# A nanobody against an Xcc1710-like domain

The target is an Xcc1710-like domain-containing protein from Pseudomonadota, and the sequence used here may be a single domain of it. The binder is a 114-residue nanobody (VHH).

Target sequence: MKFTLDADQGVNLIRSYARGEVRIGERVVQSNCIVSADAVITDWSPLRPADLEIEHLEPIFRLEPQVVLLGTGATQLFPARHVRAAFIERGIGLEAMDLGAACRTFNILVQEGRRVAAALFLE

Starting nanobody: DVQLQESGGGLVQAGGSLRLSCAASGSTSGIFLMGWWRQAPGKEREFVARIFLNGRAKLADSVKGRFTISIDSAENTLALQMNRLKPEDTAVYYCFARTMDSYWGQGTQVTVSS

Predicted structure:
Amino acid sequence: MKFTLDADQGVNLIRSYARGEVRIGERVVQSNCIVSADAVITDWSPLRPADLEIEHLEPIFRLEPQVVLLGTGATQLFPARHVRAAFIERGIGLEAMDLGAACRTFNILVQEGRRVAAALFLE
Amino acid sequence: DVQLQESGGGLVQAGGSLRLSCAASGSTSGIFLMGWWRQAPGKEREFVARIFLNGRAKLADSVKGRFTISIDSAENTLALQMNRLKPEDTAVYYCFARTMDSYWGQGTQVTVSS
């Protein structure tokens, strides 16, 4: 008997995205989230990119990424200085972009075998 | 389509070793990841190991330190070196490969006797 497999077959890929929703493999996520090749974190509390504080970054840092994509919703927003500083201090690349660009870039970097995490604001 | 051919399964005593191989053929240019899943009788299929073409690998906690995964990206040939085998490692081992789609081999039996 063979099983039909989905996106959790050893790696997460983002299948689709829309305002308020991202599909990761067979999972539909309707809240702001953090995604890596191996994890999806859905109990992430900041509502908007401007609400990011240092304590919100801890779940991201626990994934030990080399690069973080910040998907800031419908348009690209630049993260605050104190947020950027936290990534610089740890030697972690940080790239801010709109949600769609973040999802597409995440898939590319995962397929390249890069240690990437995407912090996604869905609105 | 991608076709996967496993080899190297068999019977081994506990504490022994086996090396599984998997060769990919067909439309292989889009493969970015290969790996191994296993299924014991009466259980769900479970993750064992995966490796990206750049060599970055992940192994299940239950096999870390005992199994090593490797890939020859030029040949799209995957290997799983299994050392210090235990009876609970007994399963059918399936090769898989990822493009945007998932592809599976037919499996190879590994039996570890006590």

The site consists mostly of target loops, around Asp8 to Ile14, Ala37 to Asp38 and Gly113 to Arg115. It also includes Arg15 on a strand and the helix carrying Val110 to Glu112. Numbering is sequential along each chain and follows no antibody scheme.

All structures and binding outcomes here are predictions, with no affinity measurements behind them. Each trial makes one mutation in the working design, the best nanobody up to that point.

## CDR1 and CDR2 around target Val11

Trial 1 makes L33A in CDR1, where Leu33 packs against target Val11. The mutation is predicted to improve binding and enters the working design. Ala33 only grazes Val11, and the pose shifts. Binder Arg50 now rests on Val11, while binder Arg56 and Arg98 gain hydrogen bonds to the target backbone at Arg114 and Gln9, respectively. Binder Phe96 leaves Gln9, and binder Trp104 leaves target Leu5. The smaller side chain probably lets the nanobody settle where its arginines reach the backbone better.

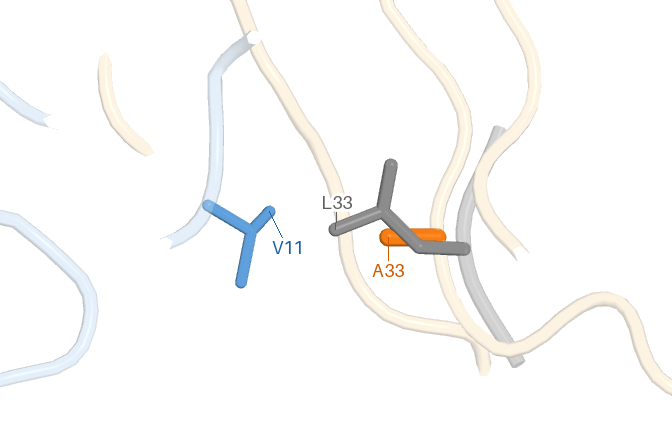
L33A beside target Val11, with the old side chain in gray, the new one in orange and target residues in blue. Throughout, dashed lines are the polar contacts of just the one model drawn; the text goes by what most predictions agree on, which may be fewer bonds.

Trial 2 tests F32Y at the neighboring position, where Phe32 lies against target Val11, Leu13 and Gln111. Predicted binding is reduced. Tyr32 keeps these partners, though binder Arg98 loses its bond to the Gln9 backbone. The added hydroxyl may suit this largely nonpolar patch poorly, but the contacts do not settle the cause.

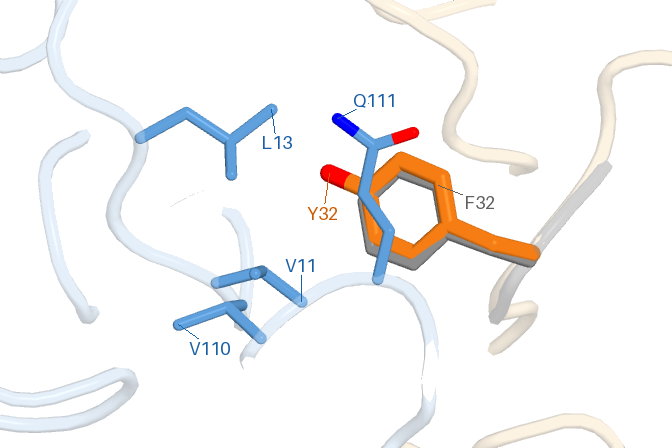
F32Y with target Val11, Leu13, Val110 and Gln111.

Trial 3 moves to CDR2 with F52I, replacing a ring that covers target Val11, Val110 and Gly113. The calculation strongly disfavors it. Ile52 reaches only Val11. Binder Asn54 loses its hydrogen bonds to the backbone of Glu112 and Gly113, and binder Arg56 loses its bond to Gly113 and sits near the like charge of target Arg115. Binder Arg50 gains packing on Gly10. The broad ring seems to both cover the hydrophobic surface and position the polar residues of CDR2.

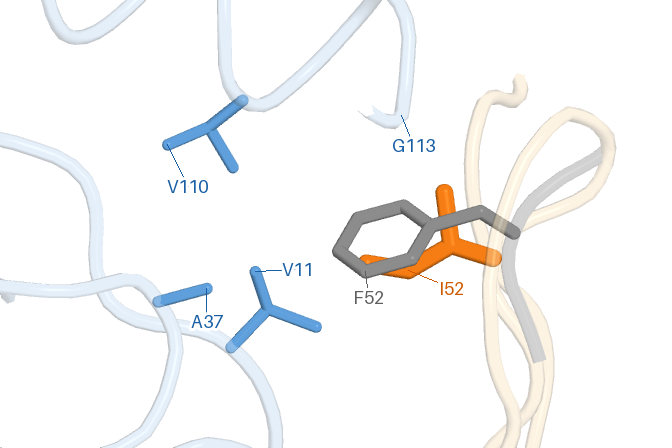
F52I with target Val11, Ala37, Val110 and Gly113.

Trial 4, F32I, replaces the ring touching target Val11, Leu13 and Gln111 with a branched aliphatic group. Predicted binding is sharply reduced. Ile32 retains Leu13 and Gln111 but loses Val11, and the bond from binder Arg98 to Gln9 disappears. Isoleucine is hydrophobic, but apparently has the wrong shape to span this patch.

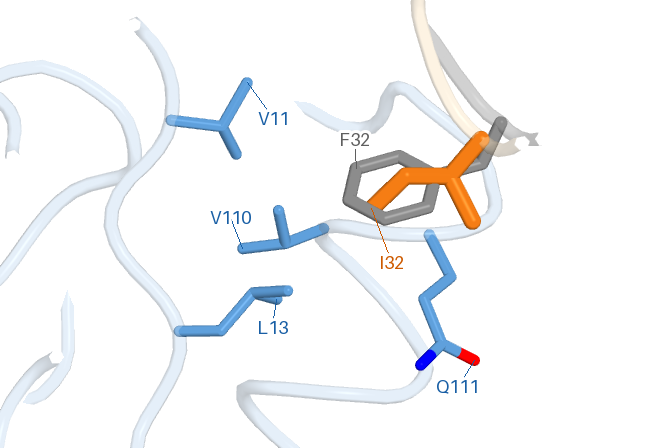
F32I with target Val11, Leu13, Val110 and Gln111.

## CDR2 beside target Asp38 and Arg115

Trial 5 introduces K58R, where Lys58 rests against target Asp38. Predicted binding is essentially unchanged, and the working design keeps lysine. Arg58 adds a salt bridge to Asp38 and binder Phe96 regains Gln9, while binder Arg98 loses its bond to the Gln9 backbone. These changes may cancel, or the salt bridge may contribute little, as is common for surface charge pairs.

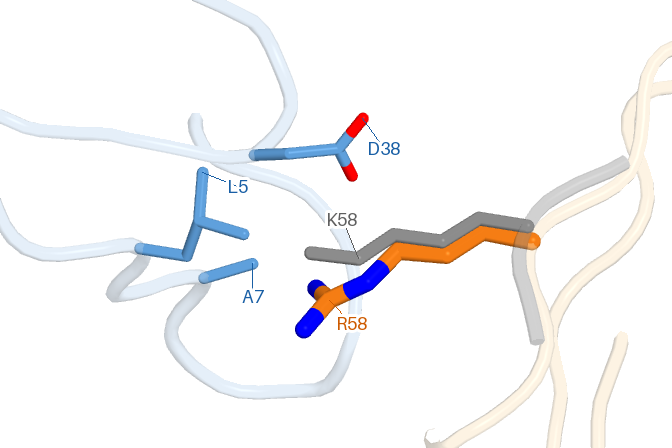
K58R with target Leu5, Ala7 and Asp38.

Trial 6 is R56T. Binder Arg56 hydrogen-bonds to the backbone of target Gly113 and Arg114 and lies along Arg115. The mutation is predicted to impair binding. Thr56 makes only a glancing contact with Gly113, and is probably too short to reach the backbone groups that arginine binds.

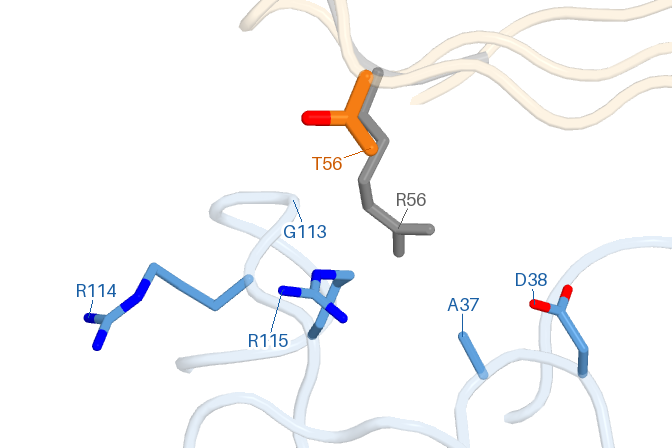
R56T with target Asp38, Gly113, Arg114 and Arg115.

## CDR3 along the target's N-terminal segment

Trial 7 makes M100I. Binder Met100 packs on target Leu13 and hydrogen-bonds to Arg15 through its own backbone. The calculation rates the variant about level with the working design, so methionine stays. Ile100 keeps the backbone bond but gives up Leu13, while binder Phe96 picks up Gln9. A main-chain bond can survive a side-chain swap, and the Leu13 contact appears to be minor or compensated.

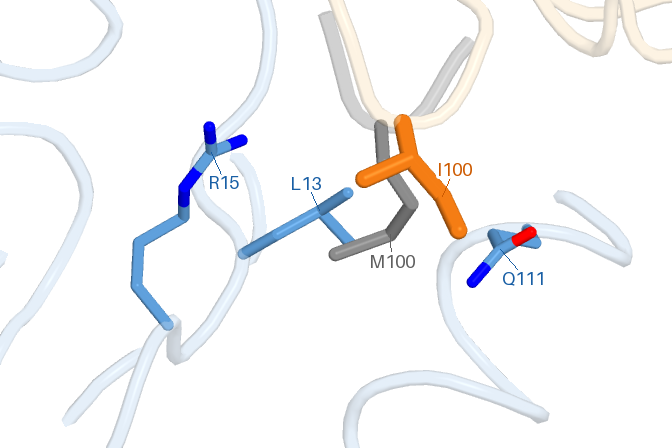
M100I with target Leu13, Arg15 and Gln111.

Trial 8 tests F96L, where binder Phe96 sits against target Gly10. Predicted binding is improved, and the working design now carries L33A and F96L. Leu96 packs against target Gln9, and binder Arg50 comes off Val11. A smaller, more flexible hydrophobic group may fit this loop better, although the contacts alone do not explain the gain.

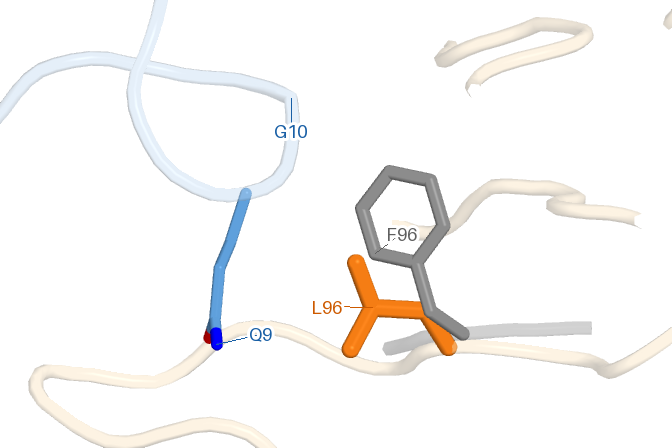
F96L with target Gln9 and Gly10.

## CDR1 and CDR2 at the target's helix and adjoining loop

Trial 9 repeats F52I with Leu96 in place. Binder Phe52 still covers target Val11, Val110 and Gly113. The mutation is again predicted to impair binding severely. Ile52 holds only Val11, binder Asn54 loses its bond to Glu112, and binder Arg56 loses its bonds to Gly113 and Arg114. Similar losses in both backgrounds suggest that the ring supports the hydrogen bonds around it.

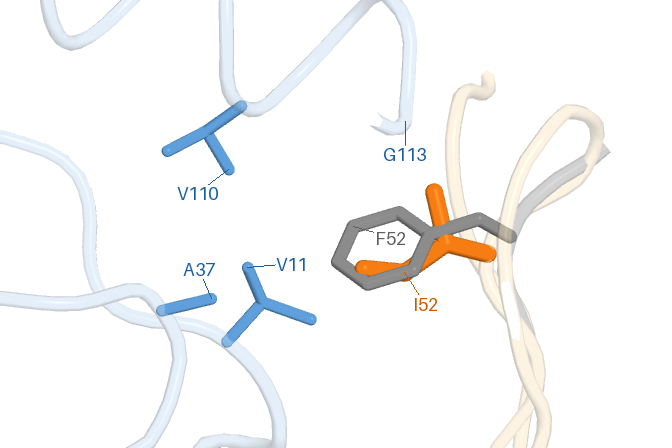
F52I in the Leu96 background, with target Val11, Ala37, Val110 and Gly113.

Trial 10, F32L, revisits the binder ring on target Val11, Leu13 and Gln111. It is strongly disfavored by the calculation. The complex cannot be modelled reliably, so no new contacts can be assigned. Taken with isoleucine and tyrosine, the result suggests that position 32 needs a flat aromatic ring, preferably without a polar tip.

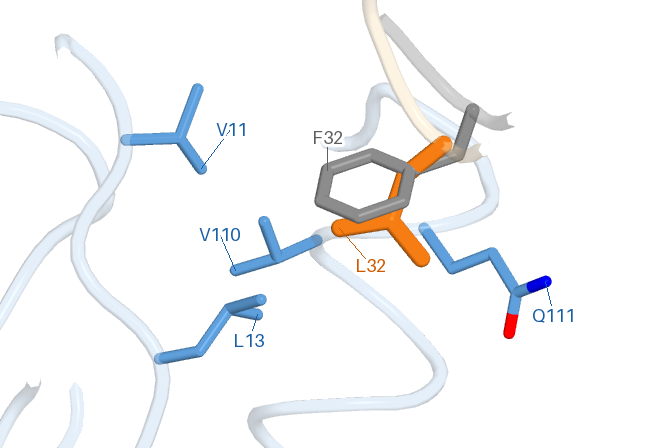
F32L with target Val11, Leu13, Val110 and Gln111.

Trial 11 makes R56Y, replacing the arginine that bonds to the target backbone at Gly113 and Arg114 and packs along Arg115. Predicted binding is reduced. Tyr56 still lies on Arg115 but forms neither hydrogen bond, and binder Arg50 regains Val11. Packing alone does not seem to make up for the polar contacts.

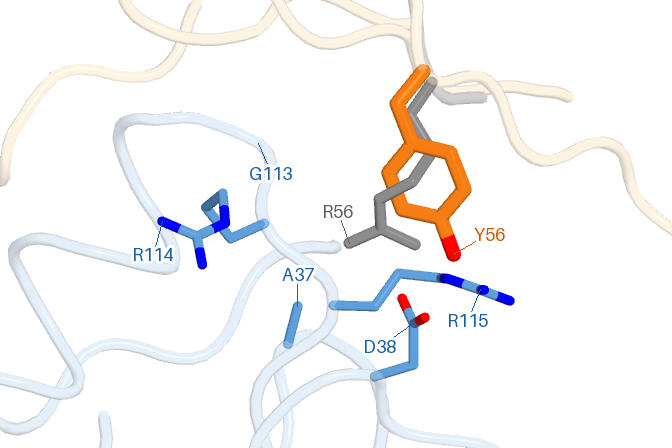
R56Y with target Asp38, Gly113, Arg114 and Arg115.

Trial 12, F52G, removes the binder side chain that covers target Val11, Val110 and Gly113. Predicted binding is greatly reduced, and the placement of the nanobody becomes uncertain. Glycine offers no side-chain packing and can loosen a loop, so the result fits a supporting role for the ring.

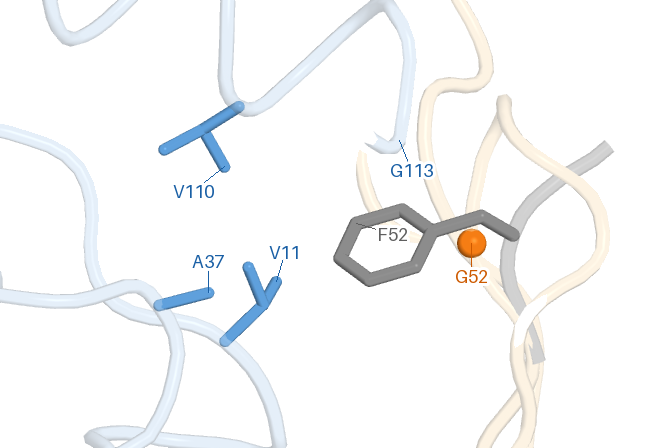
F52G laid onto the earlier design's pose, with target Val11, Ala37, Val110 and Gly113.

Trial 13 tests R56K, keeping the charge of the residue that contacts target Gly113, Arg114 and Arg115. The calculation disfavors it heavily. Lys56 retains the Gly113 bond but loses Arg114 and Arg115, and binder Asn54 loses its own bond to Gly113. Positive charge is evidently insufficient, perhaps because arginine's flat guanidinium group can bridge neighboring carbonyls more readily than a lysine amine. The contacts do not fully explain why lysine fares worse than threonine or tyrosine.

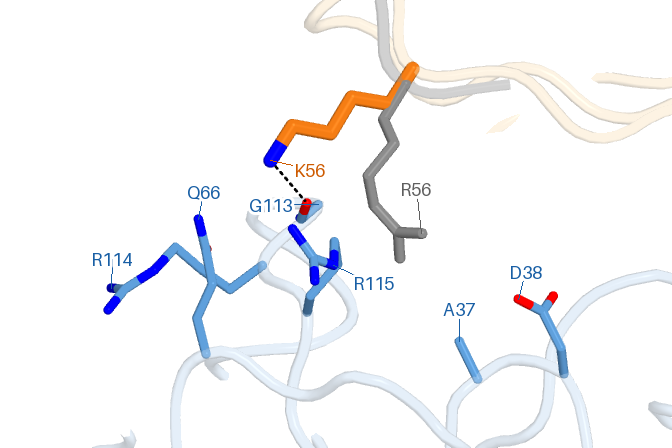
R56K with target Asp38, Gly113, Arg114 and Arg115.

## CDR3 and CDR2 against the target backbone

Trial 14 introduces R98F in CDR3. Binder Arg98 hydrogen-bonds to the backbone of target Asp8, Gln9 and Val11 and also packs on Val11. The mutation is predicted to impair binding substantially. The pose shifts, and Phe98 lands on target Ile108. Binder Trp37 leaves Gln9, while binder Arg50 and Arg56 lose their bonds to Gly10 and Arg114, respectively. A phenyl ring cannot donate hydrogen bonds, so the nanobody probably loses an anchor on the N-terminal loop.

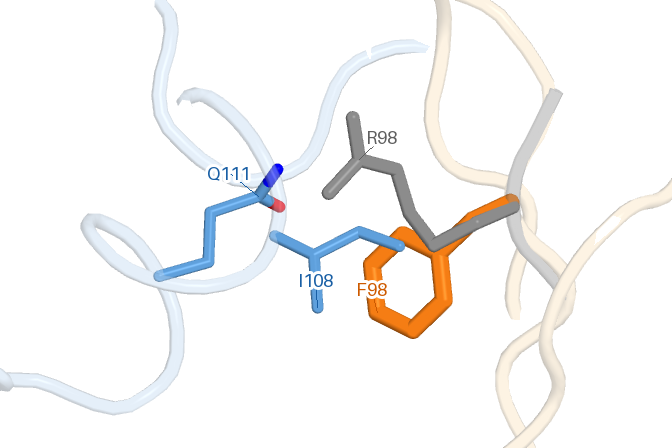
R98F with target Ile108 and Gln111, the old binder laid onto the new pose.

Trial 15 is R56L, again replacing the arginine that holds the target's Gly113 to Arg115 loop. Predicted binding is reduced. Leu56 merely brushes Gly113 and Arg115, and binder Arg50 gains packing on Val11 as binder Arg98 loses it. Every replacement at position 56 forfeits the Arg114 backbone bond, which points to arginine's reach and hydrogen-bonding geometry as the useful features.

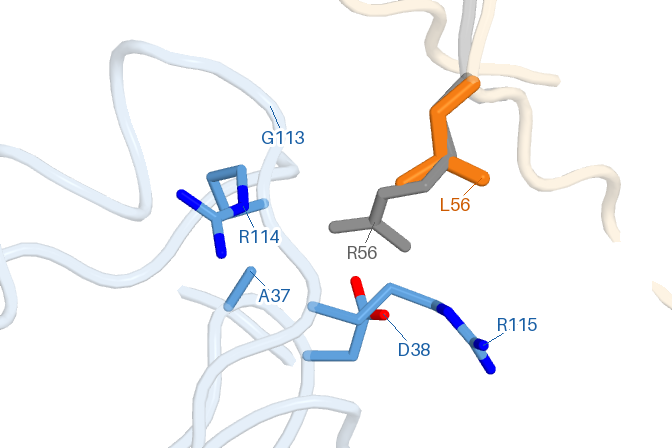
R56L with target Asp38, Gly113, Arg114 and Arg115.

Trial 16 makes R98M, putting a long nonpolar chain in place of the arginine bonded to target Asp8, Gln9 and Val11. Predicted binding is much reduced. Met98 packs on Gly10 and Val11 without any of those hydrogen bonds. Binder Leu96 and Ser102 both lose contact with Gln9, and binder Arg56 loses its bond to Arg114. As with phenylalanine, nonpolar contact appears unable to replace bonds to the loop's backbone.

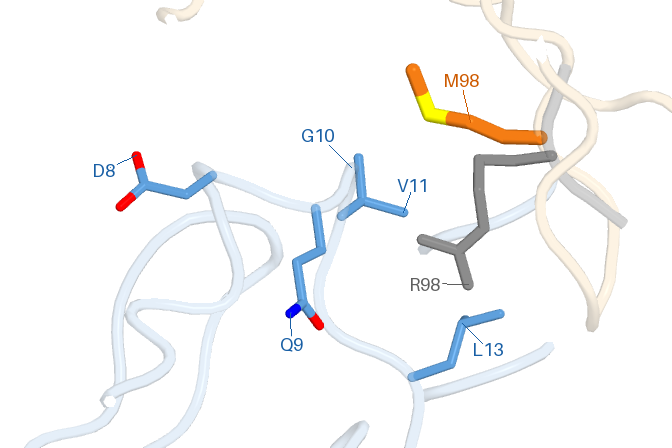
R98M with target Asp8, Gln9, Gly10, Val11 and Leu13.

## The final design and what the target wants

The best design overall is the one from trial 8, carrying L33A and F96L. Its predicted binding is greatly improved over the start, and its interface is modelled with confidence.

Final nanobody: DVQLQESGGGLVQAGGSLRLSCAASGSTSGIFAMGWWRQAPGKEREFVARIFLNGRAKLADSVKGRFTISIDSAENTLALQMNRLKPEDTAVYYCLARTMDSYWGQGTQVTVSS

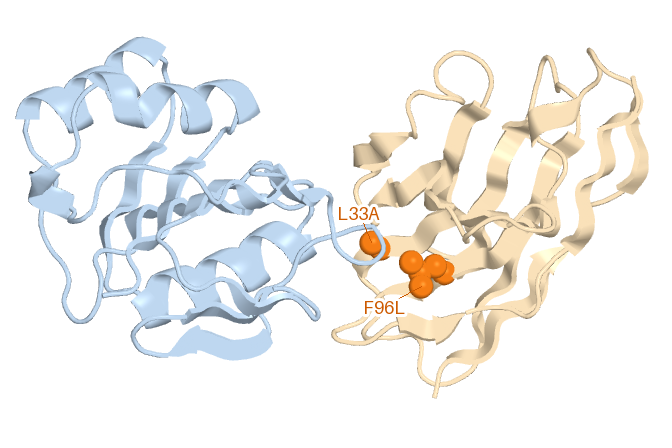
The whole final complex, with the target in pale blue, the binder in pale orange and the side chains that differ from the start as orange spheres.

The predictions favor phenylalanine at binder positions 32 and 52, on the hydrophobic surface around target Val11. Phe32 extends to Leu13 and Gln111, and Phe52 to Val110 and Gly113. They also favor arginine at 56 and 98 to hydrogen-bond to the target backbone, Arg56 at Gly113 and Arg114, and Arg98 at Asp8, Gln9 and Val11.

Near these anchors, the calculation prefers less bulk, with alanine over leucine at 33 and leucine over phenylalanine at 96. It accepts lysine or arginine at 58, and methionine or isoleucine at 100. Binder Arg50, Asn54 and Asp101 supply further modelled polar contacts, including salt bridges from Arg50 to target Asp38 and from Asp101 to target Arg15, but none of these positions is tested by mutation.

The predictions argue against exchanging either anchoring ring for an aliphatic side chain, adding a hydroxyl at 32, removing the side chain at 52, or replacing either anchoring arginine, even with lysine at 56.